User: The target is a DUF721 domain-containing protein from Marinilabiliaceae, and the binder is an antibody Fv. How does the starting design sit?

Target: MERKDAQHIKSIIKEYLSQNRDLDHKMLENRVVRSWEKVIGKTVARATTNIYVYQGTLYLSINSSVMRNELLMLKDKIMQALNEEVGHQIVTAIVIR

Starting design: VH: EVQLQESGPSLVKPSQTLSLTCSVTGDSVTSNFWSWIRKFPGNKLEYMGYINDDGSTRYHPSLKSRISITRDTSKNQYYLQLNSVTTEDTATYYCARSPHDYWGQGTSVTVSS VL: DIVLTQSPATLSVTPGDSVSLSCRASQSVFNPLHWYQQKSHESPRLLIKYASTLESGIPSRFSGSGSGTDFTLSINSVETEDFGMYFCQQSFDKPRTFGGGTKLEIK

In silico complex, binder last:
């Protein structure tokens, strides 16, 4: 039984696990987006014109300057509430436009 | 099915350390936020703190100098230590999974001489 | 700390009555406001999450409403099994806090 066969199988297993981790991470990012209305409520959600996660940053486009200013003061609280809803430390920053 | 079970002493003397264990089955202590909550005589509830999926912790400010929440991933358990207890720490202690969907049965702890 | 004020402290009713329990926050908690029931010698049981979402397995006679600072738990046609303590809890701001509770008791 050759050492090369064992290393090749180990490499295949590593690649499979990496692909599953990437999928799991994307699912968590989608859960963050889906949790936005739960955390912030319907009024703010209706004013949210765009929302997505990229590289751990949550990007929000808010079409009310009053709401945008209020949310800017609450970034850390919003981030922690979203991560607690998802059950994982997935969001590390928030950008509000 | 996720289950949580508290264990530890029911009586602790003032100035000692209260140590409790939460044993978890049906989920991993590394995959959610895991909290300690207590209910005082008179039905007041206090959220004491939690340990998150990456092992970092957050504590109630009034307890921050006395509380420690830790875990053992190999046993699938997490722990509460509360130092320098007084009779005001007498309560029923619960472990719970965030975001609030599973609670242990609770364990009654009396702090008395 | 966000203070949650529940009223009334005690509510005496006859089975079949419909009731509303109030929870008022000292500042906006937006939507993460949750309702728990606790019967004697039992652990708290989640009824409503995020102000108005009924938890799986909870009877539809329970409902929640409100946002921001004013929240209501409603029980349509109280049953004998519903007597006990009811707590609201916010999870928007740290530390997470509970209300003082409302006792629902038989008249």
């Amino acid at each position: 039984m050759e050492r090369k066969d064992a290393q090749h199988i180990k490499s295949i297993i590593k690649e499979y696990l990496s692909q599953n981790r990437d999928l799991d991470h994307k699912m968590l990012e989608n859960r963050v987006v889906r949790s936005w209305e739960k955390v912030i409520g319907k009024t703010v959600a209706r004013a949210t014109t765009n929302i997505y996660v990229y590289q751990g940053t949550l990007y929000l486009s808010i079409n009310s300057s009053v709401m945008r200013n209020e949310l800017l003061m609450l970034k850390d609280k919003i981030m922690q509430a979203l991560n607690e809803e998802v059950g994982h430390q997935i969001v590390t920053a928030i950008v509000i436009r | 099915e996720v289950q949580l079970q508290e264990s530890g002493p029911s009586l602790v003397k003032p100035s000692q350390t209260l140590s409790l264990t939460c044993s978890v089955t049906g989920d991993s202590v590394t995959s959610n936020f895991w909290s300690w909550i207590r209910k005082f005589p008179g039905n007041k509830l206090e959220y004491m703190g939690y340990i998150n999926d990456d092992g970092s912790t957050r504590y109630h400010p009034s307890l921050k100098s006395r509380i420690s929440i830790t875990r053992d991933t190999s046993k699938n358990q997490y722990y509460l230590q509360l130092n320098s207890v007084t009779t005001e720490d007498t309560a029923t202690y619960y472990c719970a999974r965030s975001p609030h969907d599973y609670w242990g049965q609770g364990t009654s702890v009396t702090v008395s001489s | 700390d966000i203070v949650l004020t529940q009223s009334p402290a005690t509510l005496s009713v006859t089975p079949g009555d419909s009731v509303s329990l109030s929870c008022r926050a000292s500042q906006s908690v937006f939507n993460p406001l949750h309702w728990y029931q606790q019967k004697s010698h039992e652990s708290p049981r989640l009824l409503i999450k995020y102000a108005s979402t009924l938890e799986s397995g909870i009877p539809s006679r329970f409902s929640g409403s409100g946002s921001g600072t004013d929240f209501t738990l409603s029980i349509n046609s109280v049953e004998t099994e519903d007597f006990g303590m009811y707590f609201c809890q916010q999870s928007f701001d740290k530390p997470r806090t509970f209300g003082g509770g409302t006792k629902l008791e038989i008249k």

Advisor: VL Phe30 and VL Phe92 cover a hydrophobic patch formed by the target's Ile40, Leu74 and Ile78. VL Asp93 pairs with target Lys77, and VL Lys94 and VL Arg96 with target Glu84, while VH meets the target from Asn83 to Gln89.

Numbering is sequential along each chain, and residues without VH or VL belong to the target. All structures and binding effects here come from computation, not measurement.

User: What does VH Phe33Tyr do?

Advisor: Computed binding is essentially unchanged, so the starting design remains the incumbent. The ring keeps Glu84 and Gly87 but leaves Asn83, His88 and Gln89, and VH Asn52 also loses Gln89. The added hydroxyl finds no partner.

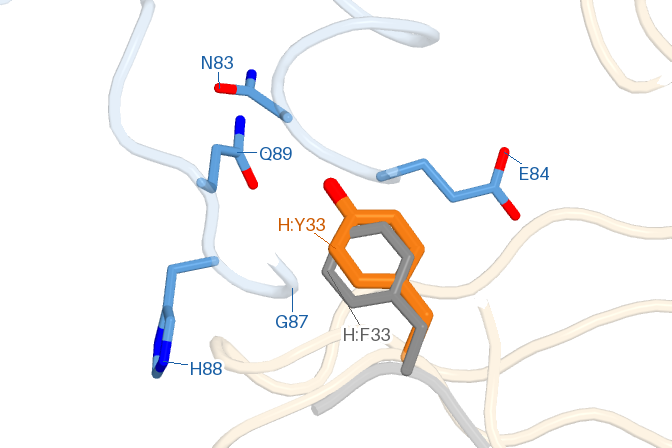
VH Phe33Tyr near Asn83, Glu84 and His88, with the old side chain gray, the new orange and target residues blue. Here and below, any dashes link polar atoms that lie close in one sampled model; a bond that most other predictions lack is treated as absent in the text.

User: And VH Pro99Arg with VL Ser91Tyr?

Advisor: This design ranks lower. Both original residues only graze the target, whereas the arginine rests against Glu85 and the tyrosine against Glu84. VL Lys94 also gains a hydrogen bond to Gln80. These added contacts do not explain the loss.

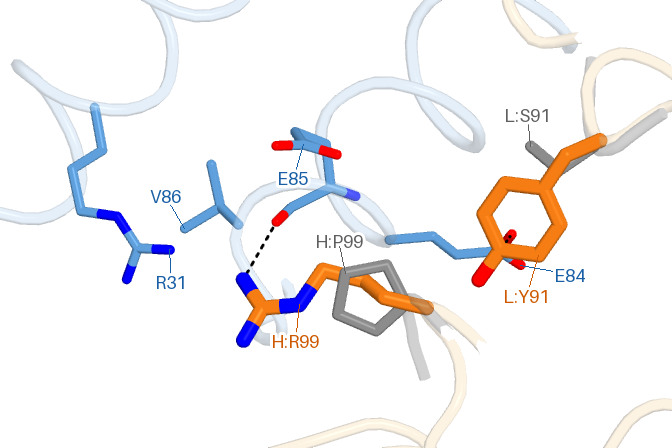
VH Pro99Arg and VL Ser91Tyr near Glu84 and Glu85.

User: What about VL Phe92Pro with VL Asp93Thr?

Advisor: There is a large predicted loss, with no reliable placement of the binder. The substitutions remove a ring lying against Lys77 and Ile78 and a salt bridge to Lys77. Either may matter, and proline may also distort the loop.

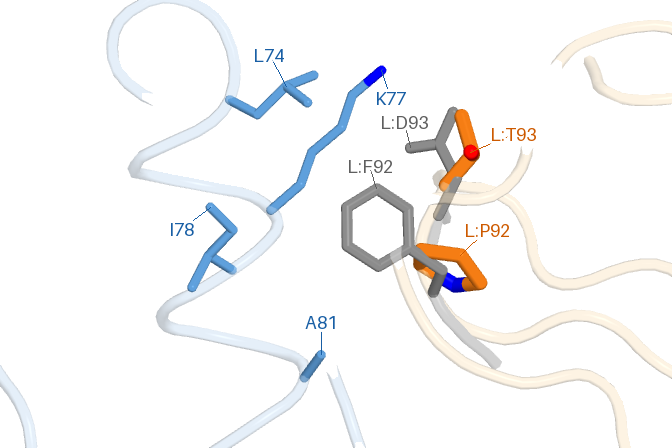
VL Phe92Pro and VL Asp93Thr, overlaid on the earlier pose, near Lys77 and Ile78.

User: VH Arg58Ala with VL Tyr50Phe?

Advisor: The ranking hardly moves. VH Arg58 only brushes Gln80, and alanine makes no lasting contact. Phenylalanine gives up the hydrogen bond to Glu85 but still lies against Lys38 and Glu85, adding Val39. The hydroxyl seems dispensable in this setting.

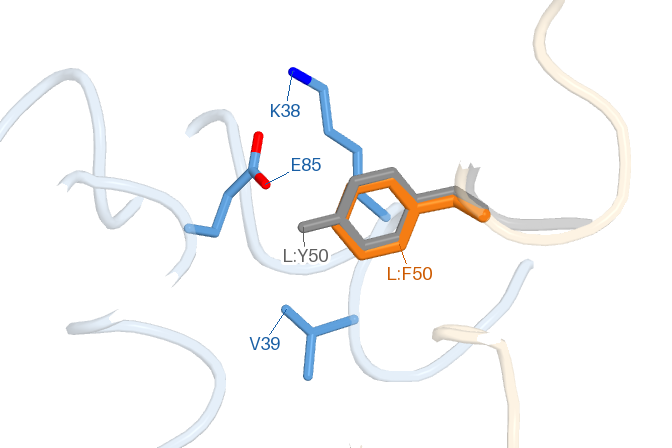
VL Tyr50Phe beside Lys38, Val39 and Glu85.

User: How does VH Phe33Pro with VL Phe92Trp fare?

Advisor: The modelled interface deteriorates. Of the broad VH Phe33 footprint, proline retains only Gly87. Tryptophan keeps Lys77 and trades Ile78 for Ile40 and Leu74, while VL Asn31 loses its backbone hydrogen bond to Val39. Lost packing or added bulk could be responsible.

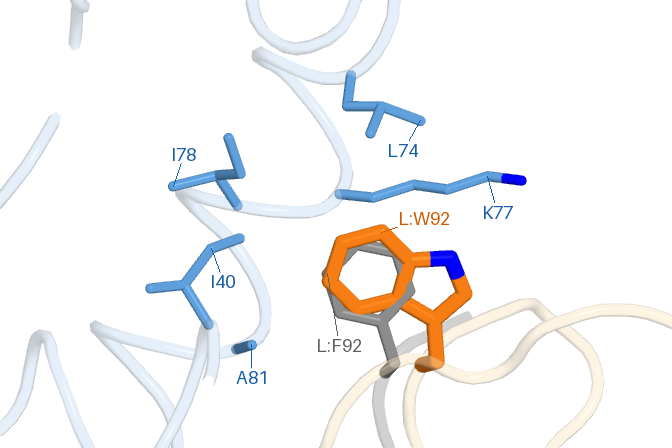
VL Phe92Trp among Ile40, Leu74, Lys77 and Ile78.

User: What happens with VL Asn31Ile?

Advisor: Computed binding goes down sharply, and the binding position becomes uncertain. Asparagine fits against Lys38 and Gly41, hydrogen-bonds to the Lys38 backbone, and pairs backbone to backbone with Val39. Isoleucine's branched, nonpolar side chain cannot hydrogen-bond and probably hinders this close approach.

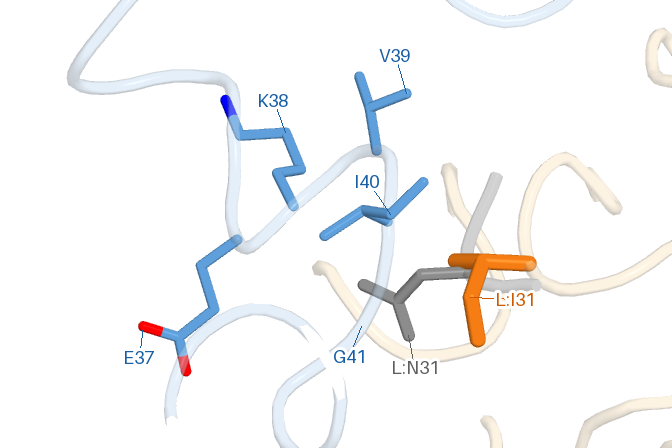
VL Asn31Ile beside Lys38, Val39 and Gly41.

User: And VL Phe30Pro with VL Tyr50Val?

Advisor: It ranks far lower, without a dependable pose. VL Phe30 normally covers Ile40 and Leu74, while VL Tyr50 touches Lys38 and hydrogen-bonds to Glu85. The smaller replacements probably cannot span those surfaces, though their effects cannot be separated.

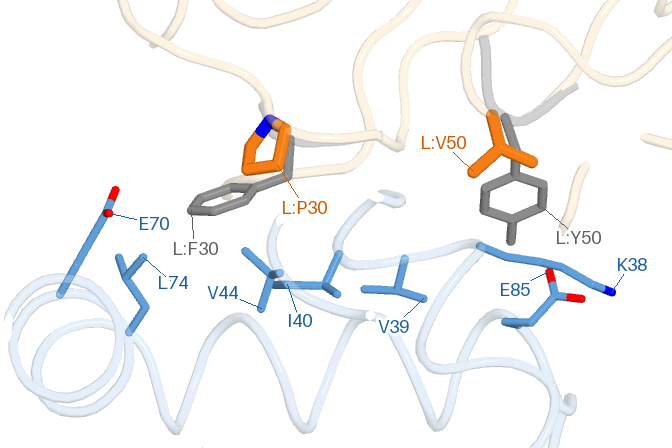
VL Phe30Pro and VL Tyr50Val, overlaid on the earlier pose, near Lys38, Ile40, Leu74 and Glu85.

User: VL Tyr50Glu with VL Asp93Trp?

Advisor: The predicted loss is large, and no convincing arrangement emerges. Glutamate replaces a ring with negative charge near Glu85, which plausibly repels it. Tryptophan removes the charge that pairs with Lys77.

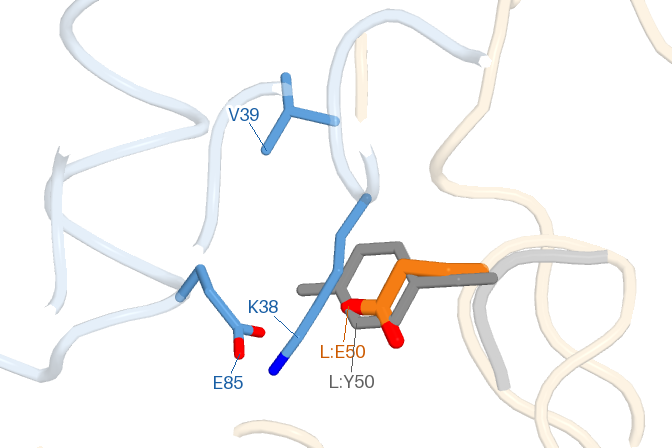
VL Tyr50Glu, overlaid on the earlier pose, near Lys38, Val39 and Glu85.

User: What about VH Pro99Arg with VL Thr53Glu?

Advisor: This is a predicted gain, and the design becomes the incumbent. VL Thr53 has no stable contact, whereas glutamate forms a salt bridge with Lys38. The arginine replaces a proline grazing Glu84 and Glu85 and sits near the similarly charged Arg31. The salt bridge is the more plausible benefit, but neither substitution is tested alone.

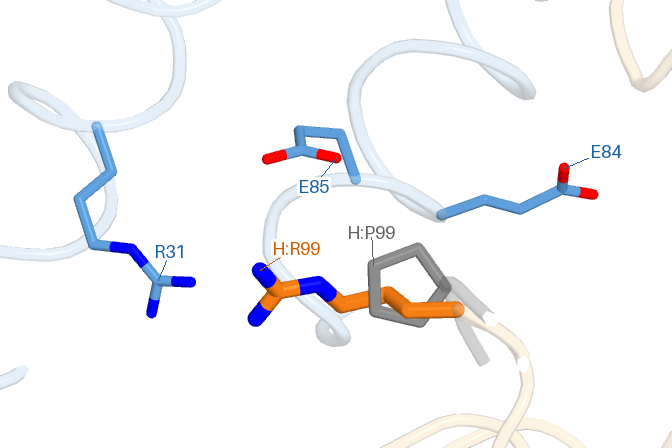
VH Pro99Arg near Arg31, Glu84 and Glu85.

User: From there, VH Phe33Leu with VL Tyr50Phe?

Advisor: The modelled interface deteriorates severely, leaving no trustworthy pose. The ring against Asn83, Glu84, Gly87 and His88 disappears, as does the hydroxyl bonded to Glu85. The earlier tolerance of VL Tyr50Phe casts suspicion on leucine or the combination, although the background differs.

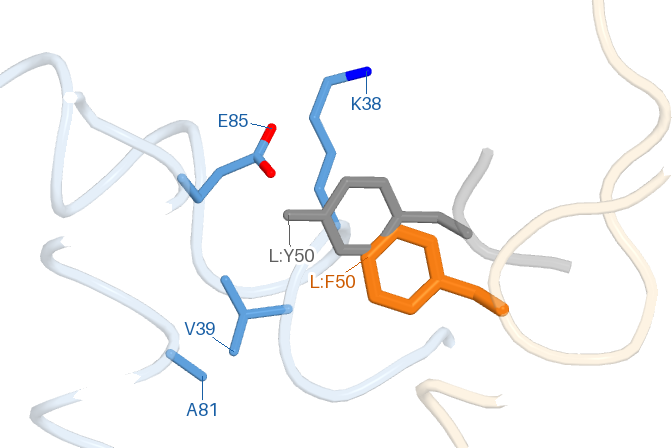
VL Tyr50Phe near Lys38, Val39, Ala81 and Glu85.

User: What does VL Phe30Tyr do?

Advisor: Computed binding stays about level. The ring still covers Ile40 and Leu74 and adds a hydrogen bond to Glu70, while VH Asn52 gains one to Gln89. However, Glu84 loses its hydrogen bond from VH Tyr50 and its salt bridge with VL Lys94, perhaps cancelling the benefit.

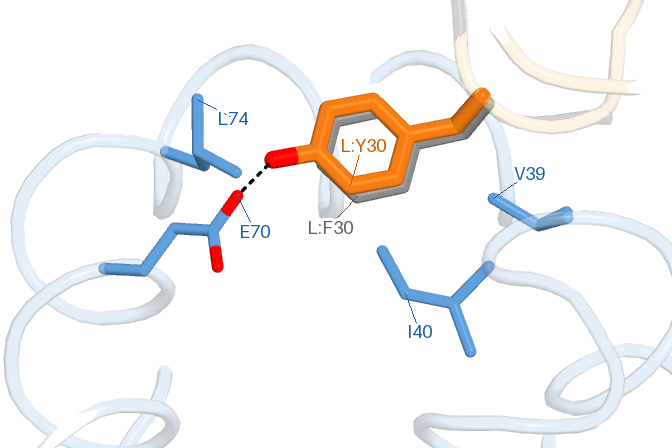
VL Phe30Tyr beside Ile40, Glu70 and Leu74.

User: And VH Asp54Arg?

Advisor: Computed binding goes up, making this the incumbent. Aspartate scarcely reaches Gln89, but arginine lies against it and hydrogen-bonds to its backbone. VH Asn52 also gains a hydrogen bond to Gln89. A longer side chain that donates hydrogen bonds appears to suit this spot.

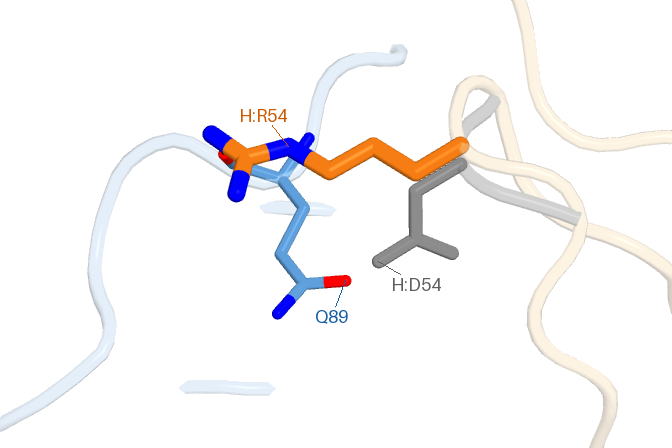
VH Asp54Arg beside Gln89.

User: How about VH Phe33Thr with VH Arg54Thr?

Advisor: The result is a predicted loss. Neither threonine keeps hold of the target, probably because both are too short. VH Asn52 and VH Asp53 also lose their hydrogen bonds to Gln89. New contacts from VL Phe30 to Leu71 and VL Phe92 to Ala81 apparently fail to compensate.

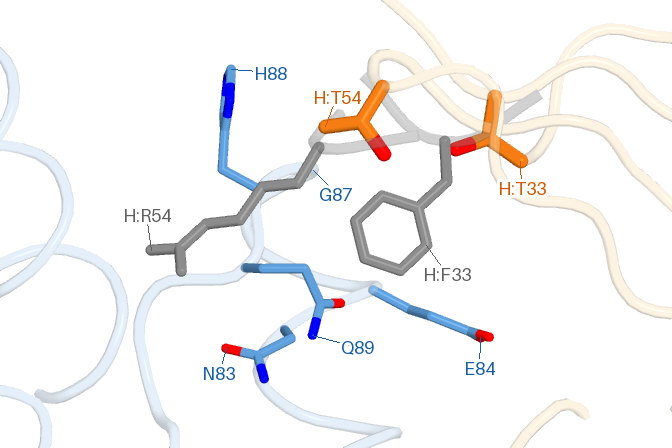
VH Phe33Thr and VH Arg54Thr near Glu84, His88 and Gln89.

User: VH Ser56Asp with VH Arg58Lys?

Advisor: It ranks alongside the incumbent, which stays. Aspartate loses serine's faint contact with Gln89. In the incumbent, VH Arg58 forms a salt bridge with Asp76 and a hydrogen bond to Gln80, whereas lysine merely skims Gln80. Those bonds seem to contribute little.

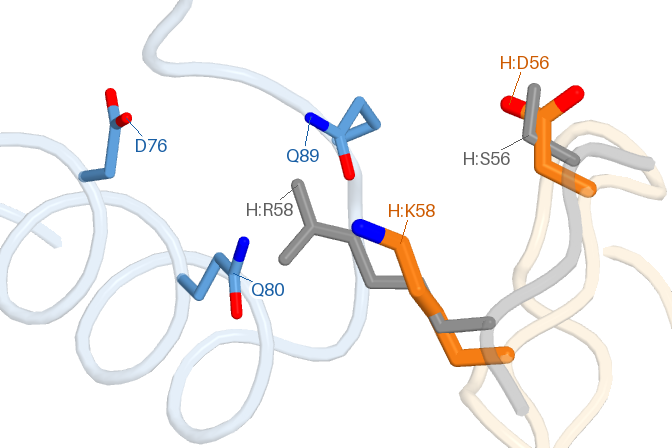
VH Ser56Asp and VH Arg58Lys near Asp76, Gln80 and Gln89.

User: What about VH Phe33Arg with VH Arg99Tyr?

Advisor: There is no clear predicted change, so neither is kept. VH Arg33 replaces ring packing with a hydrogen bond to the Glu84 backbone. VH Tyr99 loses contact with Glu85 but removes the positive charge near Arg31. The binder shifts, dropping some bonds to Gln89 while VH Arg54 reaches His88 and VL Phe92 reaches Val39 and Ala81. These changes may offset one another.

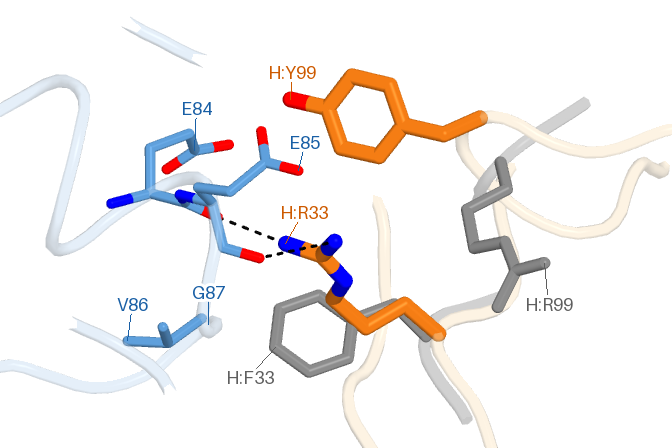
VH Phe33Arg and VH Arg99Tyr near Glu84 and Glu85, with the old binder overlaid on the new pose.

User: And VH Phe33Tyr with VL Lys94Arg?

Advisor: The modelled interface improves, and both substitutions join the incumbent. Tyrosine preserves the contacts with Asn83, Glu84, Gly87 and His88, while arginine settles against Gln80, which lysine only grazes. That packing may help, but VH Phe33Tyr is tested alone only in the starting design, so the credit remains uncertain.

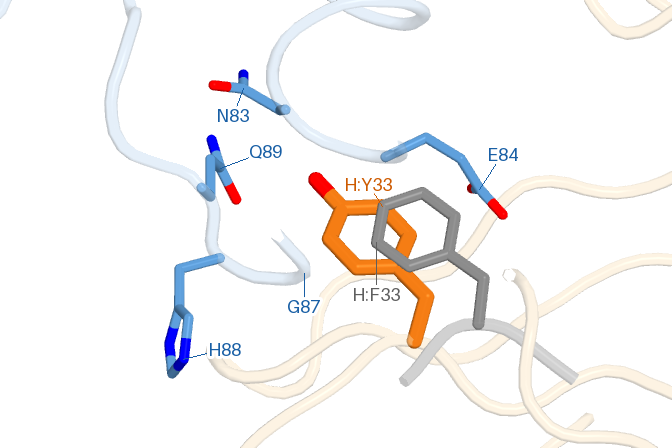
VH Phe33Tyr beside Asn83, Glu84, Gly87 and His88.

User: Which design is best overall?

Advisor: The one carrying VH Phe33Tyr, VH Asp54Arg, VH Pro99Arg, VL Thr53Glu and VL Lys94Arg. It ranks far higher than the start, with a confidently predicted interface.

Final design: VH: EVQLQESGPSLVKPSQTLSLTCSVTGDSVTSNYWSWIRKFPGNKLEYMGYINDRGSTRYHPSLKSRISITRDTSKNQYYLQLNSVTTEDTATYYCARSRHDYWGQGTSVTVSS VL: DIVLTQSPATLSVTPGDSVSLSCRASQSVFNPLHWYQQKSHESPRLLIKYASELESGIPSRFSGSGSGTDFTLSINSVETEDFGMYFCQQSFDRPRTFGGGTKLEIK

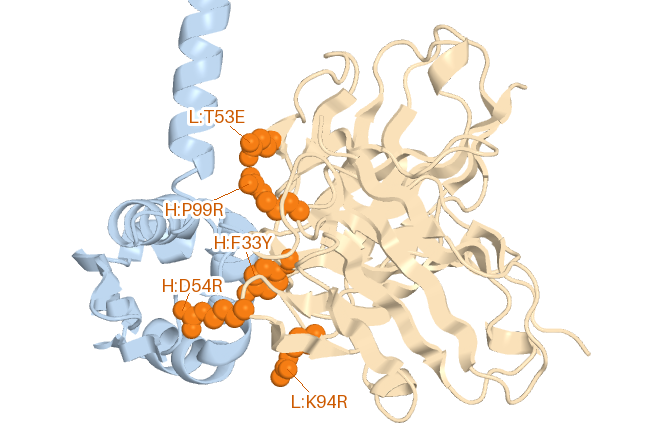
The final complex, with the target pale blue, the binder pale orange and side chains that differ from the start as orange spheres.

User: What does this target want from a binder?

Advisor: The predictions favor aromatic rings at VL positions 30 and 92 over the hydrophobic patch, another at VL position 50 beside Lys38 and Glu85, and VL Asn31 against the target backbone. Around these, VL Asp93 and VL Arg96 complement the charges of Lys77 and Glu84.

On VH, they favor phenylalanine or tyrosine at position 33, although arginine is tolerated in a shifted, doubly substituted design. VH Asn52, VH Asp53 and VH Arg54 supply hydrogen bonds around His88 and Gln89, and VH Asp54Arg is the only gain isolated to a single substitution. VL Glu53 and VL Arg94 are supported only as parts of pairs, and the former's salt bridge to Lys38 is not among the final contacts.

The predictions disfavor isoleucine at VL position 31 and designs that trade the interface rings for proline, smaller aliphatic residues, threonine or glutamate. Extra contacts alone do not ensure a predicted gain.